Editing a nanobody against an aminoglycoside nucleotidyltransferase

The target is an aminoglycoside nucleotidyltransferase from Actinomycetes: MPTSTPPGSRTTIDDVLFLLSLAEHAGARLWIDGGWGVDALLGAQTREHGDLDVAIEQRHLGPFLDGLSGHGFVPVEEEGATEWNFLMRNATGVVVDLHVIVVDAEGNGVLGPPEAGNAYPAASLTGRGTIADRPVDCITADWAVRFRDAYTGDAADRADVQALCRRFALPVPQQYQGIG

The starting nanobody, numbered sequentially along its chain: EVQLVESGGGLVQPGGSLRLSCAASGFTFSPPFMSWVRQAPGKGLEWVATILSPANHTYYVDSVKGRFTISRDNAKKSLYLQMNSLRAEDTAVYYCARLRRFTLDPDEPIDVIHRGQGTLVTVSS

The two are predicted to dock like this:
């Protein structure tokens, strides 16, 4: 939400597969969110993406950061970055957008201090999709649509929401109805 | 208004130790990482160390690895640099800094968002 991808960044499908493998070696479960999360649900890459958005449990963050640091990733400060949502970038411009969560007793992925009220609802963390035929965990389609309706969406949000709603027979939110 | 105030510098003999402190205020929310940079007399800024608050991951320029330790106390909104086994080439003004990004390549420029007034460290016999 508050962080943005540095200008000129591009995270390709090969980069995603590498990052997923790095997380697997670190024992860190990831849930793919954002634009790659939409593509995972649809089963095909629909557009270029500047970064890979993932949710990760705080308890597994350290080992994943070790792996990232070992491959030249360093943190990048962008407007709105916090301890719980920040970017990691390597020398060739690959960007990972980390959403650090703590899973509560109800299964919600709490993002940051509980008083801030930011969380992935438990139901949103049950999505499954594929990236280049590799099974992945991701945000569910209905919640991916709901999240994009919490703010005024751009052209990419419109395309993502329309594709998800068509594929999964979901109602299209008012702001995304019609040709953008 | 963001304010960063460094302290703890001074004159020390080679092989000695100093601990630098930085008091931070004015942030809307805690930044994910904070850094120390330094400027030797007549030279440009050099990145020294960074701490990434989640999981307390730390990064150091090669010339200080094993001698310097960066740490952070989020409750006190403070950043620290413990400097041991000091050498003449560590003589510099040290700044607590918020960087837009840093690089592990010492030849790449750093991009400073905020820094304080600095604290002078002189390592001399």
């Amino acid at each position: 939400m508050p962080t943005s991808t540095p200008p000129g960044s591009r995270t390709t499908i090969d980069d995603v597969l590498f990052l997923l493998s790095l997380a697997e070696h670190a024992g860190a479960r990831l849930w793919i969110d954002g634009g790659w999360g939409v593509d995972a649900l649809l089963g095909a890459q629909t557009r270029e993406h500047g970064d890979l958005d993932v949710a990760i449990e705080q308890r597994h963050l350290g080992p994943f950061l070790d792996g990232l640091s070992g491959h030249g990733f360093v943190p990048v400060e962008e407007e709105g970055a916090t301890e719980w949502n920040f970017l990691m970038r390597n020398a060739t411009g690959v960007v990972v957008d980390l959403h650090v969560i703590v899973v509560d007793a109800e299964g919600n992925g709490v993002l940051g201090p509980p008083e801030a009220g930011n969380a992935y609802p438990a139901a949103s963390l049950t999505g499954r999709g594929t990236i280049a035929d590799r099974p992945v965990d991701c945000i569910t389609a209905d919640w991916a649509v709901r999240f994009r309706d919490a703010y005024t969406g751009d052209a990419a949000d419109r395309a993502d929401v329309q594709a998800l709603c068509r594929r999964f027979a979901l109602p299209v939110p008012q702001q995304y109805q019609g040709i953008g | 208004e963001v304010q960063l105030v460094e302290s703890g510098g001074g004159l020390v003999q080679p092989g000695g130790s100093l601990r630098l402190s930085c008091a931070a205020s004015g942030f809307t929310f805690s930044p994910p990482f904070m850094s120390w940079v330094r400027q030797a007399p007549g030279k440009g800024l050099e990145w020294v160390a960074t701490i990434l608050s989640p999981a307390n991951h730390t990064y150091y320029v090669d010339s200080v690895k094993g001698r310097f330790t960066i740490s952070r106390d989020n409750a006190k909104k403070s950043l620290y640099l413990q400097m041991n086994s000091l050498r003449a080439e560590d003589t510099a003004v040290y700044y607590c800094a918020r960087l837009r990004r840093f690089t592990l390549d010492p030849d790449e420029p750093i991009d400073v968002i905020h820094r304080g007034q600095g604290t002078l460290v002189t390592v001399s016999s």

All structures and all shifts in binding described here are computational predictions, and none has been checked by experiment.

The first candidate is P32Y, and its predicted affinity is much lower. In CDR1, the binder's Pro32 nestles against target Ala81, Thr82 and Phe86, whereas with tyrosine there the complex cannot be modelled reliably. Probably the site has little room for a large ring, and the loop may also need proline's rigidity. The starting sequence remains the working design.

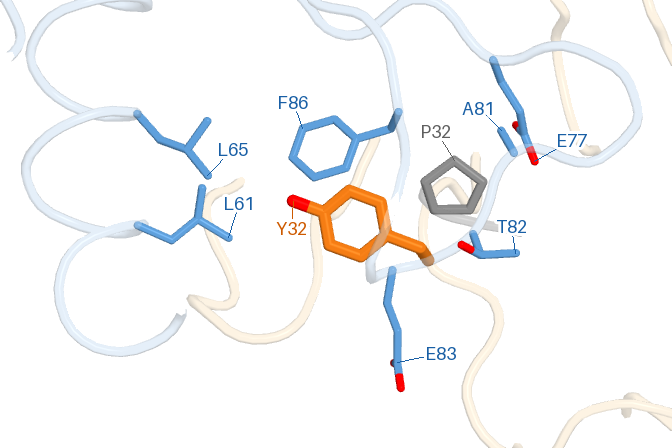
P32Y beside target Ala81, Thr82 and Phe86, with the old side chain gray, the new one orange and target residues blue. Dashes in these pictures mark polar contacts in a single prediction; the text counts only contacts that most of the models share.

Combining P32L with R98Y is predicted to diminish binding. Besides replacing the proline, this removes the salt bridge from CDR3's Arg98 to target Glu77, which a neutral tyrosine cannot reproduce. No dependable binding mode emerges, and either edit could be responsible.

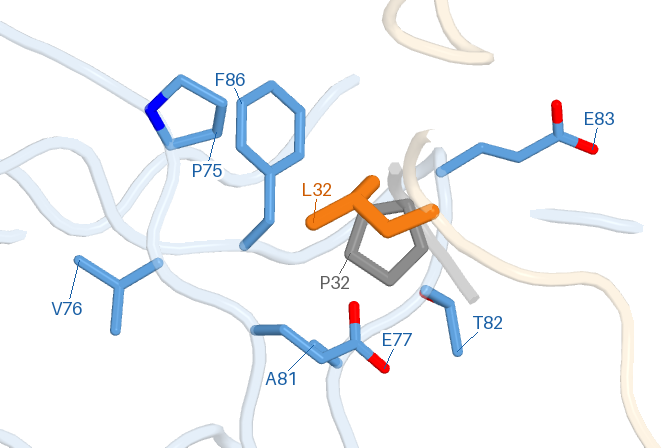
P32L with target Glu77, Ala81, Thr82 and Phe86.

P54R with L99N is strongly disfavored by the calculation. Pro54 in CDR2 rests on target Glu83 and Phe86, while Leu99 in CDR3 only grazes target Glu77. Arginine might seem a good partner for Glu83, but its charge may sit badly beside the hydrophobic Phe86. The new contacts are too uncertain to check that idea.

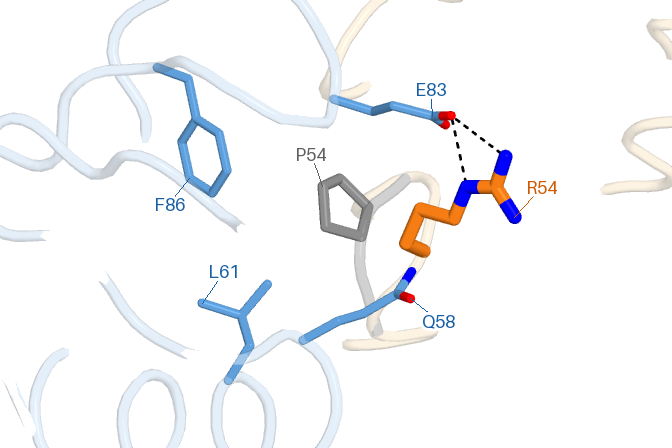
P54R among target Gln58, Leu61, Glu83 and Phe86.

With Y59N and F102Y, predicted affinity is lower. The binder's Tyr59 hydrogen-bonds to target Ser69 and leans on Pro75, and the binder's Phe102 covers target Val74 and Pro75. The candidate has no trustworthy pose, but removing one ring and adding a hydroxyl to the other plausibly makes a poorer match for this nonpolar patch.

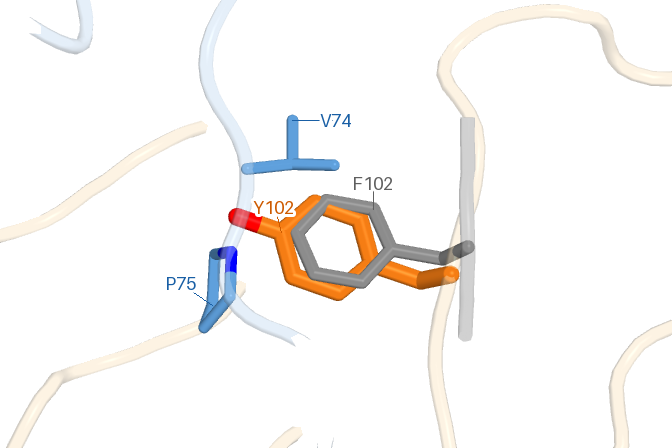
F102Y next to target Val74 and Pro75.

The next candidate carries P31Y and P32Q, and the calculation disfavors it. The binder's Pro31 hardly reaches target Glu83, so the direct packing at stake is mostly that of its neighbor Pro32. Replacing consecutive prolines could also loosen CDR1, although neither new side chain can be placed with confidence.

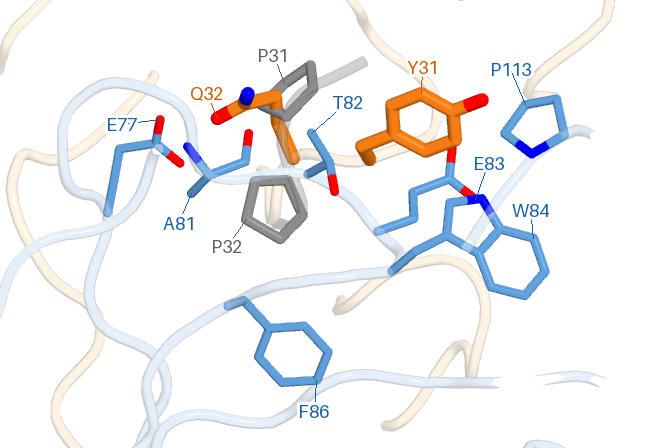
P31Y and P32Q laid onto the earlier design's pose, near target Ala81, Thr82, Glu83 and Phe86.

F33Y together with R98G is predicted to diminish binding sharply. Phe33 in CDR1 lies along target Pro75, Val76 and Glu77, and the binder's Arg98 pairs with that same glutamate. Glycine gives up the charge and frees the backbone, while tyrosine may bury a hydroxyl without a partner. No reliable structure is available to separate these effects.

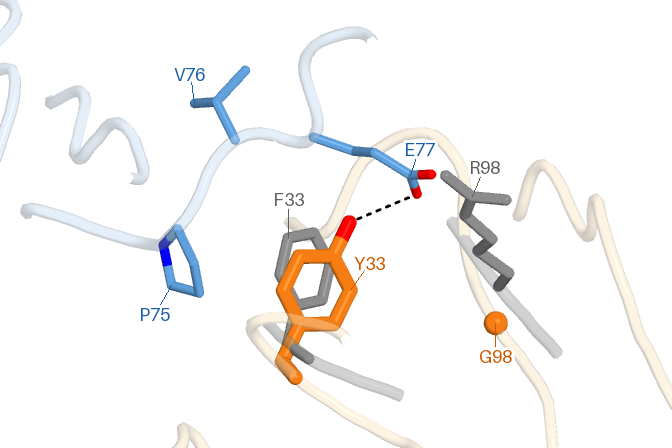
F33Y and R98G alongside target Pro75, Val76 and Glu77.

For F33R plus Y59S, predicted affinity is far lower. Both original binder rings touch target Pro75, and aromatic faces generally pack well against proline. A flexible arginine and a small serine would probably leave that surface poorly covered, even with target Glu77 nearby to attract the arginine. How this candidate would dock is unresolved.

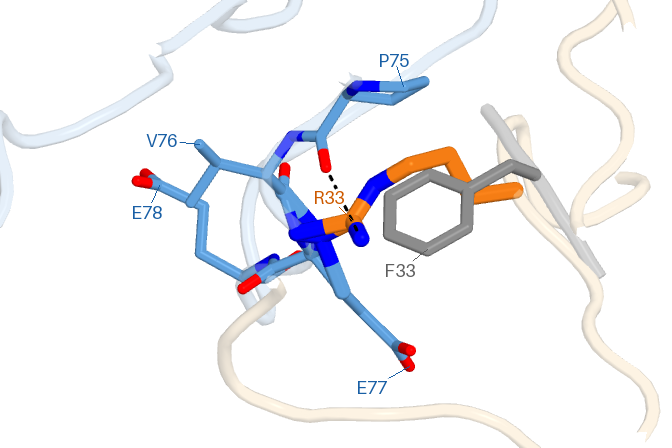
F33R with the target stretch from Pro75 to Glu78.

L52I on its own leaves predicted affinity essentially unchanged. Leu52 in CDR2 sits against the target's hydrophobic Leu65, Pro75 and Phe86, and isoleucine keeps these partners while also reaching Met88. Nearby, the binder's Tyr59 trades its hydrogen bond to target Ser69 for simple packing. The site appears to accept either isomer, and the edit is not carried forward here.

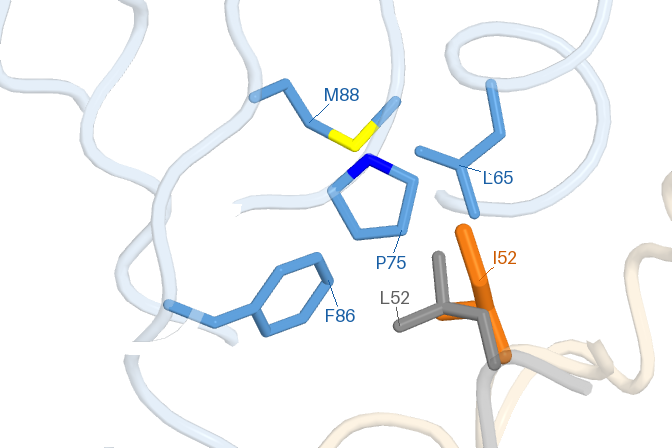
L52I against target Leu65, Pro75, Phe86 and Met88.

S53G and L99W together are disfavored by the calculation. The binder's Ser53 touches target Glu83, and glycine would remove that side chain and make CDR2 more flexible. Tryptophan adds considerable bulk where the binder's Leu99 scarcely meets the target. Either could disturb a loop, but the model is too uncertain to tell.

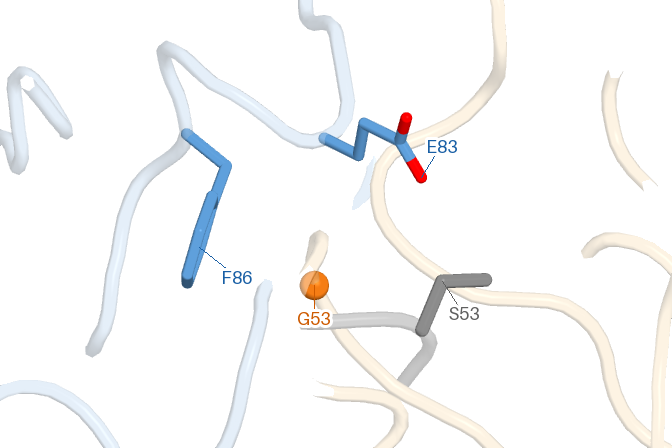
S53G near target Glu83 and Phe86.

Pairing F29I with L52F gives lower predicted affinity. The binder's Phe29 contacts target Thr82, and its Leu52 occupies the patch formed by target Leu65, Pro75 and Phe86. A rigid phenyl ring may be too large for that patch, though with a second edit present and no convincing pose, this is only an inference.

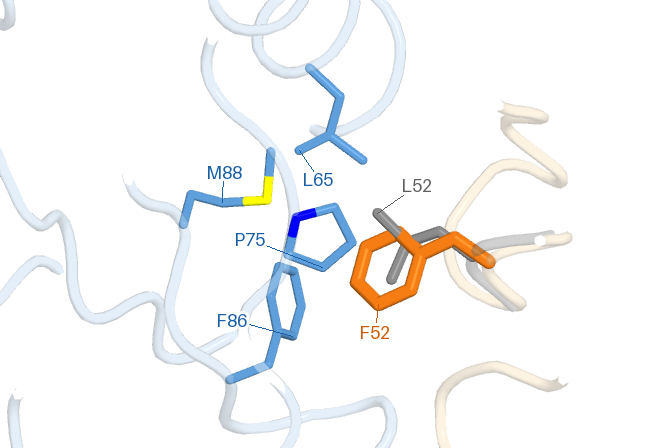
L52F with target Leu65, Pro75, Phe86 and Met88.

The candidate with P54M and R98V is predicted to diminish binding. Methionine replaces the binder proline that rests on target Glu83 and Phe86, and valine cannot maintain the salt bridge to target Glu77. The new arrangement is unclear. Every candidate lacking the binder's Arg98 has fared poorly, so the lost charge is a reasonable suspect, and methionine need not be at fault.

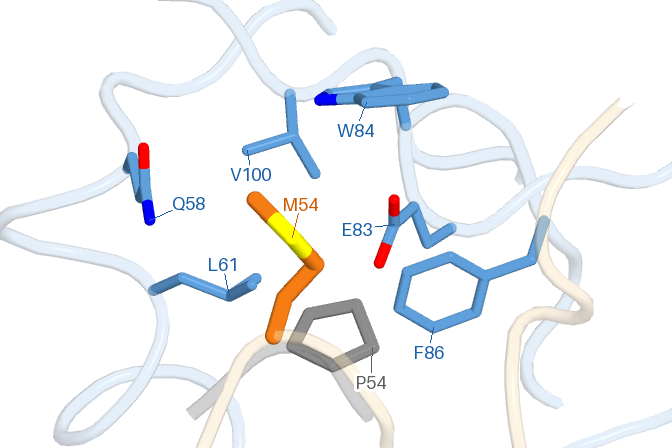
P54M surrounded by target Leu61, Glu83, Trp84, Phe86 and Val100.

L52I combined with H57Y is predicted to boost binding. His57 in CDR2 lies against a target helix, touching Gly62 and Leu65 and hydrogen-bonding to Asp66, including its backbone. Tyr57 retains a hydrogen bond to Asp66 and packs along Leu65, Asp66 and Ser69, while the binder's Ile52 keeps leucine's partners. Elsewhere, the binder's Ser30 gains a backbone-to-backbone hydrogen bond with target Glu83, and its Tyr59 switches from hydrogen bonding to packing at target Ser69.

Since L52I alone made no clear difference, the tyrosine probably supplies the gain, perhaps because its larger ring lies well along the helix while still offering a polar group. Both edits enter the working design.

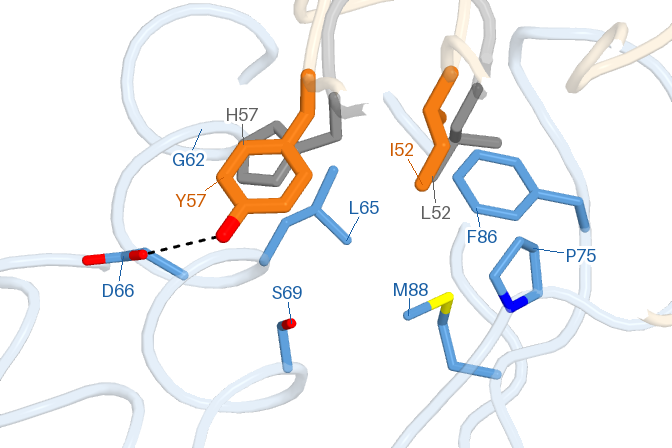
H57Y and L52I with target Leu65, Asp66, Ser69, Pro75 and Phe86.

With S30R and Y57M, predicted affinity falls far below that of the new working design. Methionine lacks the ring and hydroxyl that the binder's Tyr57 presents to target Leu65, Asp66 and Ser69. Arginine in place of the binder's Ser30 may crowd the close backbone approach to target Glu83, despite the complementary charge. Neither explanation can be confirmed, as no credible complex is obtained.

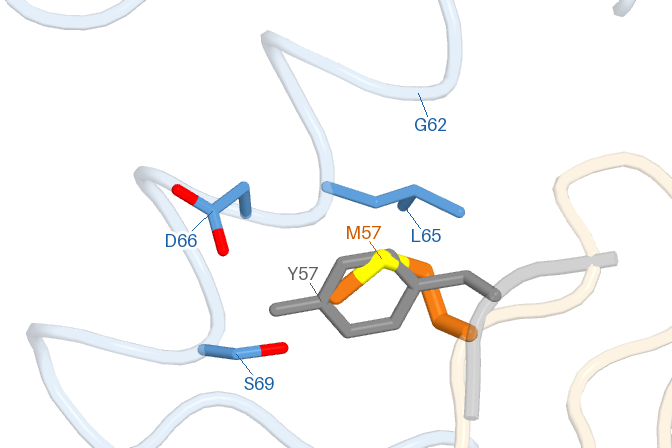
Y57M beside target Gly62, Leu65, Asp66 and Ser69.

I52V plus A55L is heavily disfavored by the calculation. The first edit shortens the binder side chain that meets target Leu65, Pro75 and Phe86, and the second enlarges an alanine already touching target Leu61. A gap at one site or crowding at the other would make sense, but the docking is too doubtful to show either.

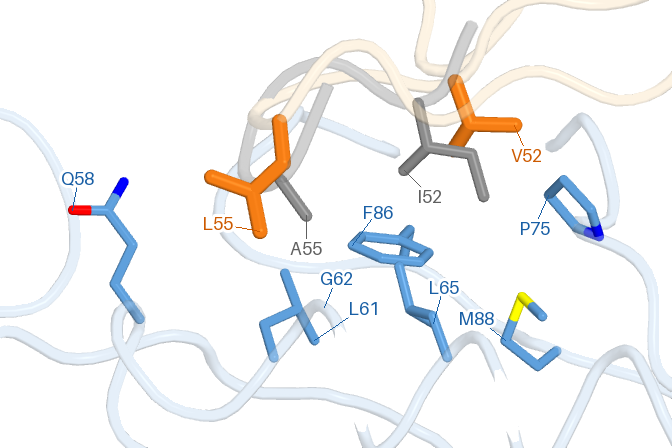
I52V and A55L facing target Leu61, Leu65, Pro75 and Phe86.

F29S plus R101Y is favored by the calculation. In CDR1, Phe29 had rested on target Thr82, and serine only brushes Ala81 and Thr82. In CDR3, Arg101 had made little more than glancing contact with target Pro75, whereas tyrosine settles onto Val76. The binder's Tyr59 also picks up target Val74. Better coverage of this nonpolar strand may outweigh the packing lost in CDR1, although neither edit is tested alone. The working design takes both.

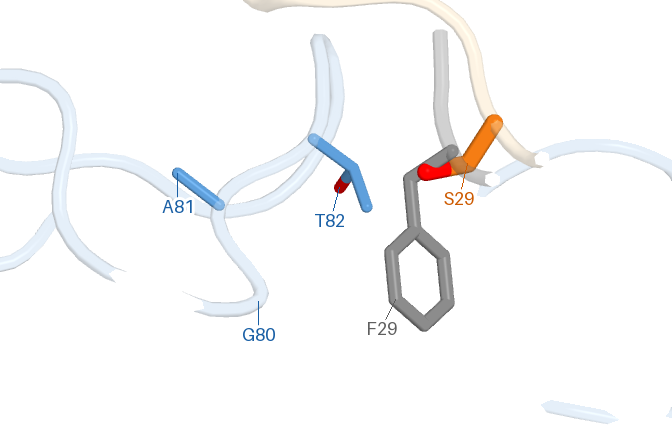
F29S near target Gly80, Ala81 and Thr82.

Next come P32T and R100M, for which predicted affinity is much lower. The binder's Pro32 now contacts target Glu77 as well as Ala81, Thr82 and Phe86, and the binder's Arg100 makes a backbone-to-backbone hydrogen bond with Glu77. Methionine could in principle keep that bond, so suspicion falls again on losing the proline. Without a secure pose, a role for the arginine side chain cannot be excluded.

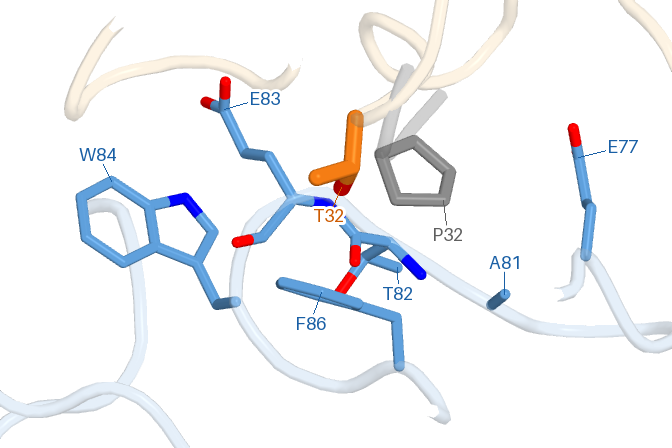
P32T laid onto the earlier design's pose, with target Glu77, Ala81, Thr82 and Phe86.

P54L by itself is predicted to boost binding greatly. In the working design, Pro54 touches target Gln58, Leu61, Glu83 and Trp84. Leucine keeps Glu83 and Trp84, gives up the helix contacts and reaches target Val100, while the binder's Leu104 gains contact with target Val74. The longer nonpolar side chain probably fills a hydrophobic recess better than proline does. The earlier arginine and methionine at this position each came with another edit, so those results never showed that proline was needed. Leu54 joins the working design.

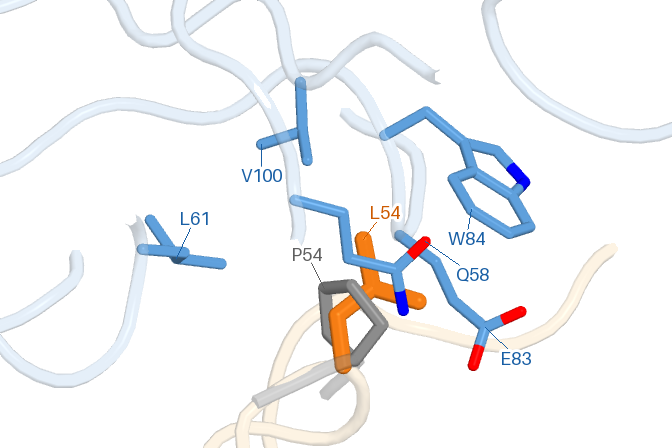
P54L among target Gln58, Leu61, Glu83, Trp84 and Val100.

I52L with Y57R gives far lower predicted affinity. The binder's Arg57 forms a salt bridge with target Asp66 and touches Gly62, but loses tyrosine's packing against Leu65 and Ser69. The binder's Leu52 only skims target Leu65 and Pro75 and no longer meets Phe86. Binder residues Phe33, Ser53 and Tyr59 also lose contact with target Val76, Glu83 and Ser69, respectively, though the binder's Ser30 gains a hydrogen bond to Glu83. Leucine and isoleucine were about equivalent earlier, so arginine is the likelier cause: a new salt bridge apparently cannot pay for looser packing across the interface. Neither edit is kept.

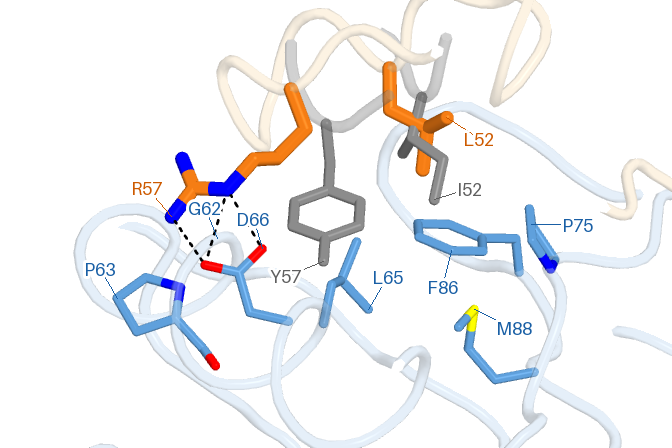
Y57R and I52L with target Gly62, Leu65, Asp66, Pro75 and Phe86.

The best design overall carries F29S, L52I, P54L, H57Y and R101Y, and has a confidently modelled interface and much higher predicted affinity than the start: EVQLVESGGGLVQPGGSLRLSCAASGFTSSPPFMSWVRQAPGKGLEWVATIISLANYTYYVDSVKGRFTISRDNAKKSLYLQMNSLRAEDTAVYYCARLRYFTLDPDEPIDVIHRGQGTLVTVSS

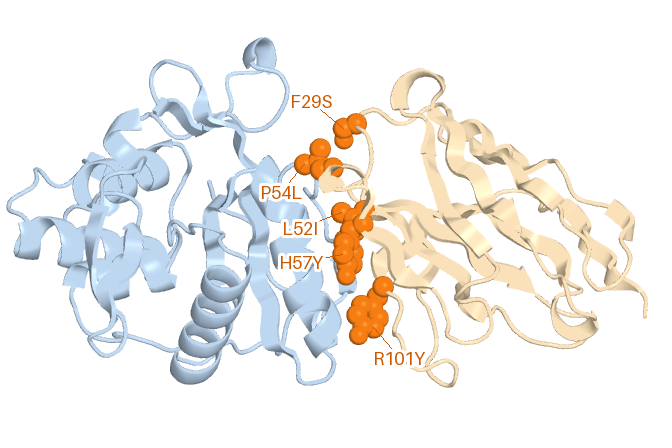
The whole final complex, with the target pale blue, the binder pale orange and the side chains that differ from the start as orange spheres.

For this target, the predictions favor close nonpolar packing supported by well-placed polar contacts. In the binder's CDR2, that means leucine at 54 reaching target Trp84 and Val100, the clearest gain from a single edit. It also means isoleucine or a similarly sized aliphatic residue at 52 against target Leu65, Pro75 and Phe86, and tyrosine at 57 lying along the helix with a hydrogen bond to target Asp66. Aromatic rings at binder positions 33, 59, 101 and 102 cover the target strand from Val74 to Val76. The favored designs also retain the binder's Pro32 against the loop at target Ala81 and Thr82, and hold target Glu77 through the charge of binder Arg98 and the backbone of binder Arg100. A large side chain at binder position 29 appears dispensable.

The predictions argue against replacing the binder's Pro32 or Arg98, stripping the rings around target Pro75, changing the size of binder residue 52, enlarging the small residues at 30 and 55, or installing arginine merely because an acidic target residue is close. Most of these cautions come from paired edits, so they are less certain than the preferences for proline over tyrosine at 32 and leucine over proline at 54.